# Mutating a minibinder against a Microbulbifer tetratricopeptide repeat protein

Target, a tetratricopeptide repeat protein from Microbulbifer: MLAENYHQKVLNEMREGSSVSPDWLAIQMNNLASAKNLNNKSDEARVLLTQAYEILSTKEQSDDGDIVLIESNLARTEELLENYERSELLYRSSLERKLKIEDARLSFIAADLAGIARMLARKNKMDEAMGFHLKAKDMYAKSLGVNSLQWQRRVKLFEAIMNTQGNNK

Starting binder: MSRVLDRLLDLLSEGVYRGRSLDDIVRAAREFADDPDNPESVDYSTEERNGRIEFYFSFDEGIFMRFTLEDLARYYRSR

In silico complex, binder last:
Amino acid sequence: MLAENYHQKVLNEMREGSSVSPDWLAIQMNNLASAKNLNNKSDEARVLLTQAYEILSTKEQSDDGDIVLIESNLARTEELLENYERSELLYRSSLERKLKIEDARLSFIAADLAGIARMLARKNKMDEAMGFHLKAKDMYAKSLGVNSLQWQRRVKLFEAIMNTQGNNK
Amino acid sequence: MSRVLDRLLDLLSEGVYRGRSLDDIVRAAREFADDPDNPESVDYSTEERNGRIEFYFSFDEGIFMRFTLEDLARYYRSR
């Protein structure tokens, strides 16, 4: 994959160079991890995102926008690795941070709500899962439009999970 | 393998390299996100931070990337 190879090269050059901004380094690590997630390399993505999160969490004046970007990606990464308990904690932490950010994009907030819904569904907590799903669905509709293909795709993903978890023997 | 990320970066980085206006690049991102042929959900926003325009992209629920115009120009030149 060309994008993954590019971001790996950028990270290697930054590690070989002299001082670079910790914020910049963490974001490049995030972008590489995102490319790795899209290439089914979530175990490698988790390592990168954990390191990036540590960099930003130990700073005295971390930008909340950078932290939530990485924290959301780490939540999704843990979900892809089927670590549902940790994933839920990370989605909830990301949501809490995003709600404190003025003008945070509604679809990005909705992604955390949708993640919480999926984790609750995986734990067979269907009533709670539906509550978070409906909140996410409303925010997606406001951000993306109720008839948009992007909105429909995101709603269908959750419904597929609910159908799988709702099956009784 | 996700080709959506490669296609997005190729499209936007070429526009930046060729000196297209910010409005043209933003329109290209919107048209890409709205393309019904994309196999994955893509959403975007732009923000001005520290005097720079940043693009935020969301792929599948919860996969986020952030690029400046300088990042996109570097990507194109690396090709």

None of these binders was made or assayed, so every structure and binding effect here is a prediction.

## Strand 3 and the binder's last helix

The first design was F64→M + R66→F + Y75→Q. Binder F64 lay against target L69, S72, N73 and F108, R66 formed a salt bridge with target D66, and Y75 rested on target Y6. Predicted affinity decreased sharply. M64 no longer reached target S72 or N73, and F66 touched target L69 but could not pair with the aspartate. Reduced packing and the missing charge could both have contributed.

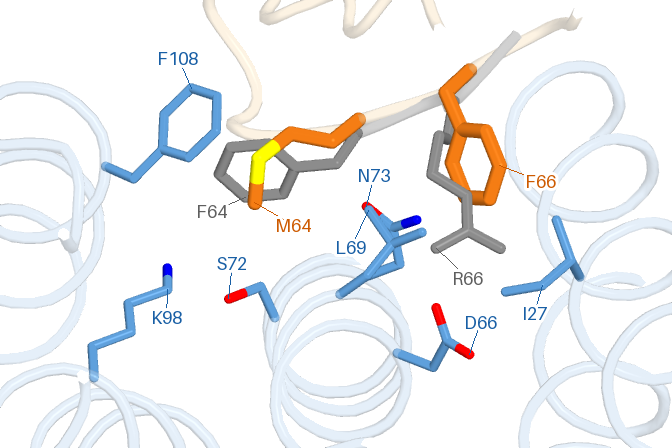
F64→M and R66→F near target D66, L69, N73 and F108, with old side chains gray, new ones orange and target residues blue. In every panel, a dashed line is a polar contact in that particular model; some don't hold up in repeat predictions, and the text doesn't count them.

Next, again from the starting binder, came S58→Q + R74→I + R79→F. S58 touched target F108, R74 only grazed the target, and R79 had no stable partner. This design scored below the start. Q58 lay against target R154 instead of F108, while I74 and F79 both met target Y6. Those added hydrophobic contacts do not explain the loss.

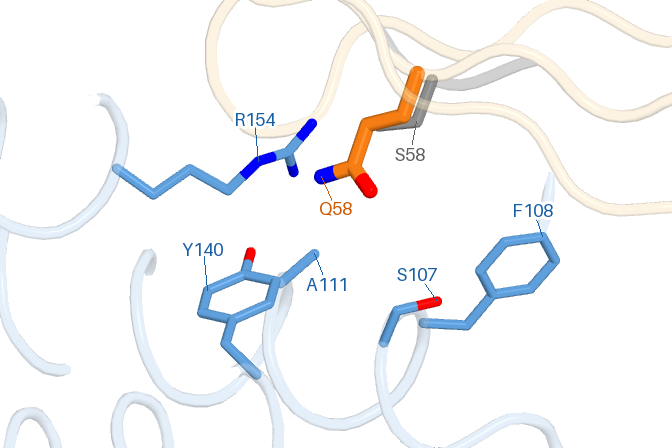
S58→Q among target S107, F108 and R154.

## Strands and loops facing the target's arginines

L9→H + S45→M + F59→R replaced a leucine that brushed target A3 and H7, a serine against target R105 and a phenylalanine against target L38. The result was a large predicted loss. The complex could not be modelled reliably, leaving no new contacts to interpret. Putting polar or charged groups in place of hydrophobic L9 and F59 may have disturbed the interface or the binder's own fold.

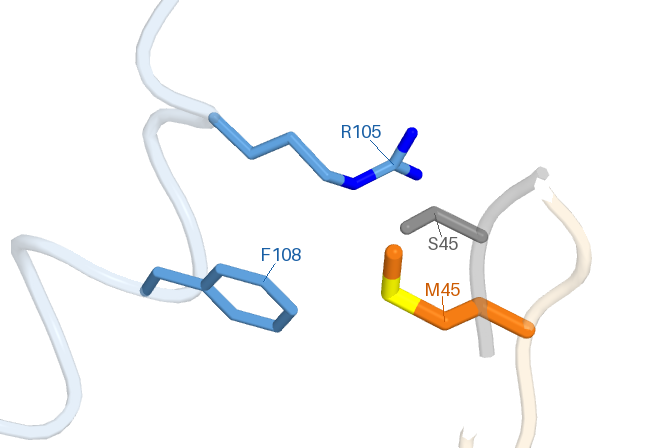
S45→M beside target R105 and F108.

In D35→S + E61→Q + D71→E, both aspartates had been marginal to the interface, whereas E61 made a salt bridge with target R118 and a hydrogen bond to target Y140. Predicted binding was essentially unchanged. Q61 gave up those partners for target R76, and the longer E71 reached target W24 and Q28. The gains may have offset the losses, and the starting binder was retained.

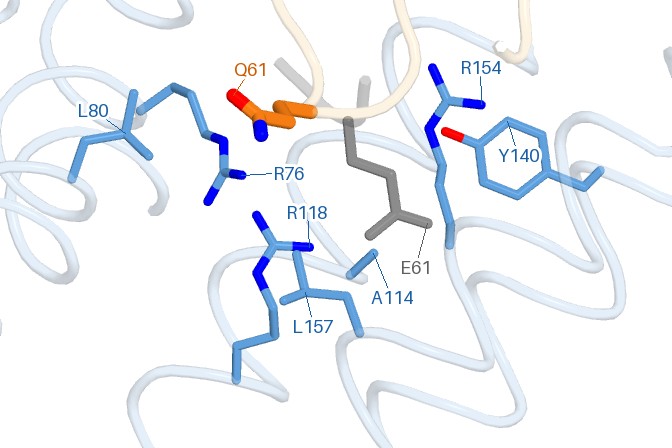
E61→Q with target R76, R118, Y140 and R154.

## Side chains along the strands

F67→W enlarged the strand 3 ring that sat against target H7. It scored level with the start and was not kept. Tryptophan leaned on the same histidine, suggesting that there was room for a bigger ring but little reward for it.

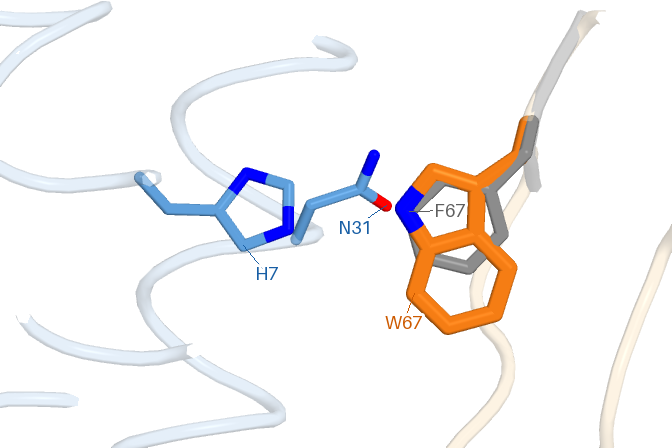
F67→W next to target H7 and N31.

S58→E + F64→P + Y75→R changed two residues touching target F108 and the tyrosine on target Y6. F64 also hydrogen-bonded through its backbone to target N30, S34 and N73. There was no clear predicted gain or loss, so the start stayed in place. P64 lost target S72, F108 and the hydrogen bond to N73. Meanwhile, E58 formed a salt bridge with target R154 and R75 gained a backbone hydrogen bond to target Y6, possibly compensating.

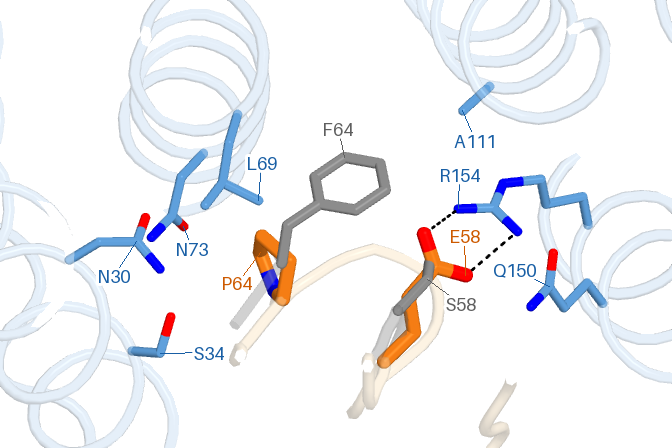
F64→P and S58→E with target N30, S34, L69, N73 and R154.

S45→Q lengthened the strand 1 side chain lying against target R105. Predicted affinity held steady, and the mutation was dropped. Glutamine added a hydrogen bond to that arginine, but such bonds often earn little when water can serve both partners equally well.

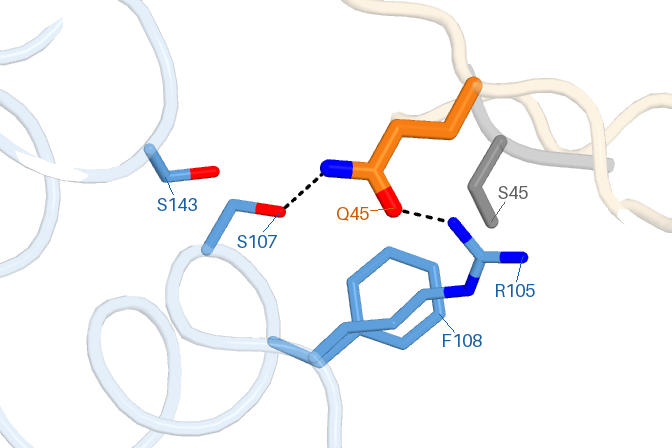
S45→Q near target R105, S107 and F108.

The next design combined L5→N + M65→K + R66→M. L5 nestled against target A3, A35 and L38, M65 contacted target N31 and S34, and R66 paired with target D66. Predicted binding was weaker than for the start. N5 retained only target L38, K65 brought a charge to the methionine's neutral neighbors, and M66 kept target I27 and N31 without the salt bridge. Any of these changes could have been responsible.

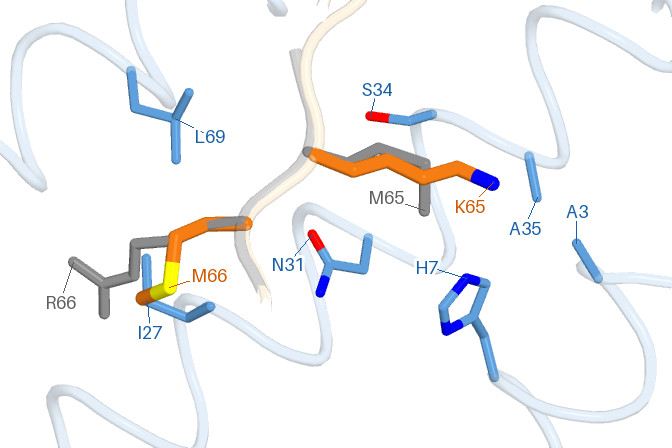
M65→K and R66→M facing target I27, N31, S34 and A35.

F64→P was then tried alone, removing the ring from its place among target L69, S72, N73 and F108. Predicted affinity decreased. Position 64 lost its backbone hydrogen bonds, and neighboring binder I63 shifted away from target S34, N37 and L38. Proline has no amide hydrogen and restricts the backbone, so it probably distorted this stretch. The accompanying mutations may have masked that cost earlier.

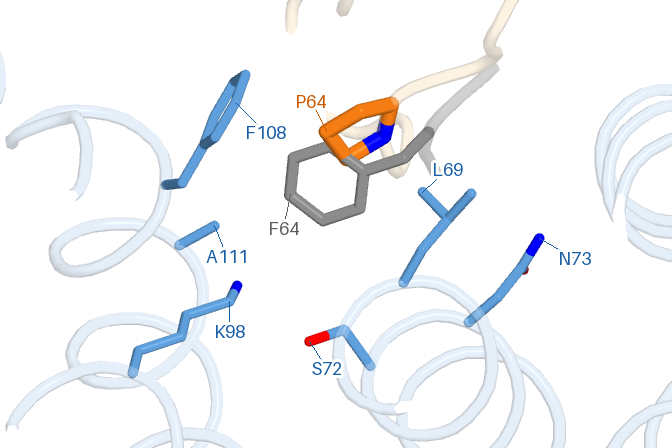
F64→P with target L69, S72, N73 and F108.

## Strand 3 against the target helix carrying N31

M65→F put a ring where methionine had touched target N31 and S34. This design scored above the start and became the best design so far. Phenylalanine kept both contacts and extended to target A35 and L38. A broad, rigid, nonpolar side chain probably covered this face of the helix more completely, and here the predicted gain belonged to a single mutation.

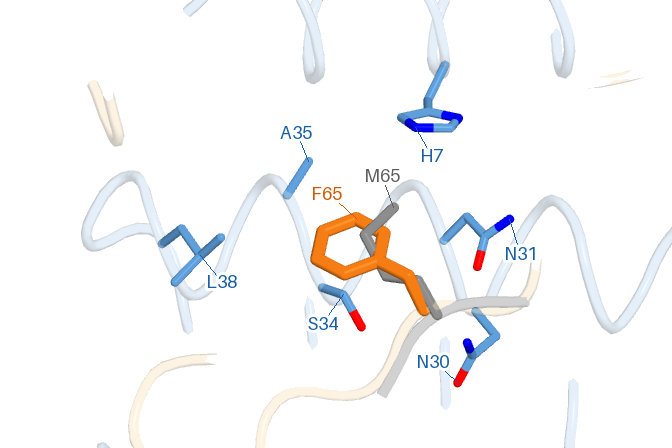
M65→F against target N31, S34, A35 and L38.

With F65 in place, E40→W + R66→N + Y75→F followed. E40 bonded to target R153 through its backbone, R66 contacted target I27, L69, N31 and D66, and Y75 sat on target Y6. Predicted binding was much weaker than for the best design so far. W40 preserved the backbone bond and F75 added target L2, but N66 kept only its backbone bond to target N31. The short asparagine's loss of both packing and charge pairing was a plausible cause, though it was not isolated.

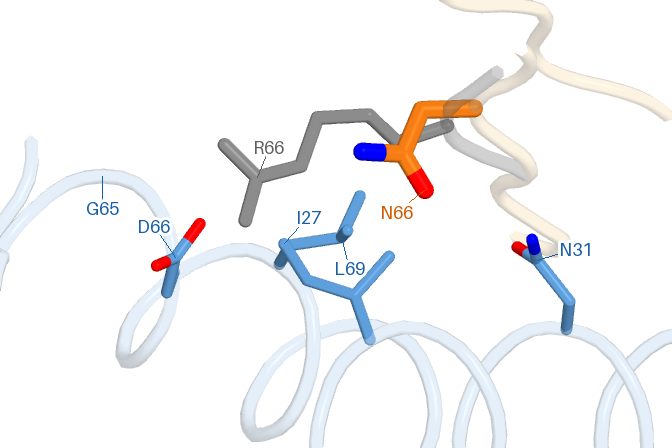
R66→N near target I27, N31, D66 and L69.

F65→Y added a hydroxyl to the ring spanning target N31, S34, A35 and L38. That brought a predicted loss. Tyrosine hydrogen-bonded to target H7 and left S34, A35 and L38, while binder E61 lost its salt bridge with target R118. Satisfying the hydroxyl apparently drew the ring away from more valuable packing.

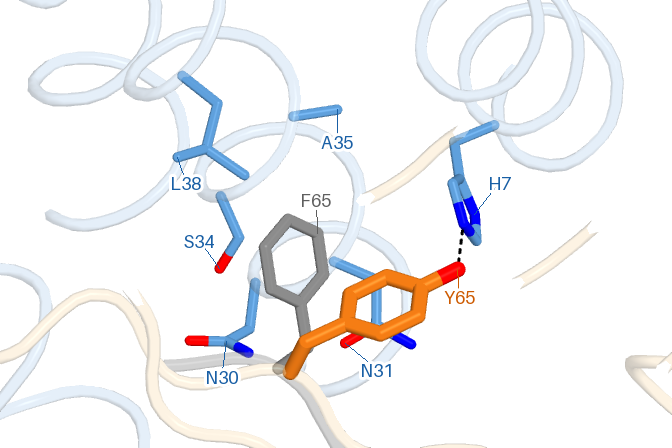
F65→Y with target H7, N31, S34, A35 and L38.

D60→T + R66→E + Y75→F, also built on the F65 design, altered the salt bridges from D60 to target R76 and from R66 to target D66, along with the ring on target Y6. It scored far below the best design so far. T60 touched target L157 instead of R76. E66 still packed against target I27 and L69, but it and binder E54 now sat close to the negative target D66. Repulsion on top of lost salt bridges was a likely explanation. Y75→F appeared in both this and the earlier R66→N design, so it may also have contributed.

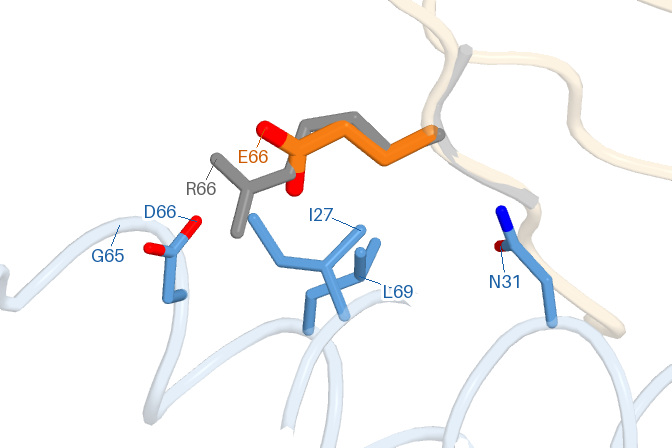
R66→E beside target I27, D66 and L69.

Then came S58→D + R66→M + F67→Y. In the F65 design, S58 had no persistent contact, R66 still paired with target D66, and F67 lay on target H7. Predicted affinity increased, making this the best design so far. D58 formed a salt bridge with target R154 and touched target F108, and Y67 added a hydrogen bond to H7 while staying packed against it. M66 kept target I27 and N31 but not L69 or D66. The credit could not be divided, but the salt bridge at position 66 was evidently dispensable in this combination.

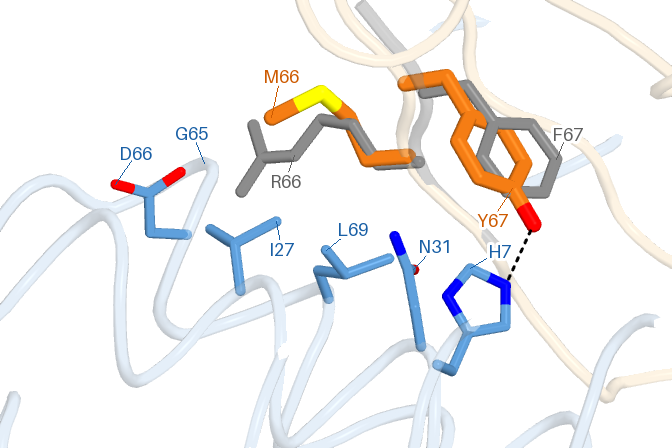
R66→M and F67→Y with target H7, I27, N31 and D66.

## The binder's first helix

On that design, D6→E lengthened a side chain that hydrogen-bonded to the backbone of target A3. Predicted binding was about the same, and D6 was retained. Glutamate preserved the bond and also touched target L2 and A3, suggesting that either acid could do this job.

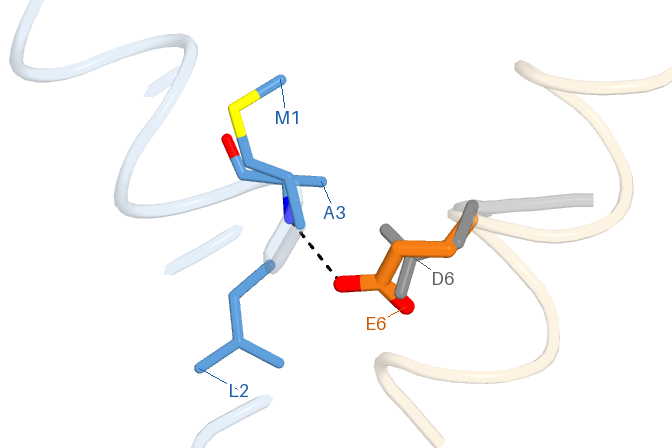
D6→E next to target M1, L2 and A3.

## What this target wants

The best design overall carried S58→D + M65→F + R66→M + F67→Y, and its predicted binding was much stronger than that of the start.

Final binder: MSRVLDRLLDLLSEGVYRGRSLDDIVRAAREFADDPDNPESVDYSTEERNGRIEFYFDFDEGIFFMYTLEDLARYYRSR

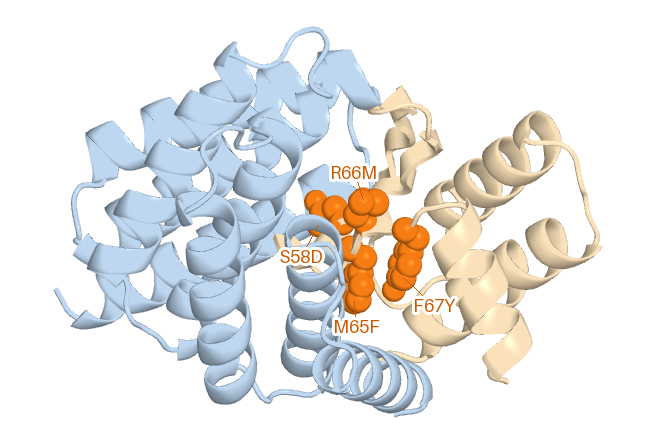
The final complex, with the target pale blue, the binder pale orange and the mutated side chains as orange spheres.

The predictions favor an interface centered on binder strand 3, with I63 against target N37 and L38, and F64 against target L69 and F108 while its backbone bonds to target N30, S34 and N73. The clearest preference is for phenylalanine at binder position 65, covering target N31, S34, A35 and L38. Position 66 seems to suit a long side chain, arginine or methionine, that reaches target I27. Position 67 accepts aromatic rings, with tyrosine able to hydrogen-bond to target H7.

Around that center, the favored design matches charges: binder D58 with target R154, D43 with target R105, and R49 with target D63 and D66. It also keeps hydrophobic L5 and F59 on target L38. Only the first of those charge pairs was introduced by mutation, and never alone.

The predictions argue against proline at binder position 64 and tyrosine at 65. Less certainly, because they came with other mutations, they disfavor an acid or a short polar residue at 66 and polar replacements at 5, 9 and 59. Extra length at binder positions 6 and 45, or extra bulk at 67, brought no predicted gain.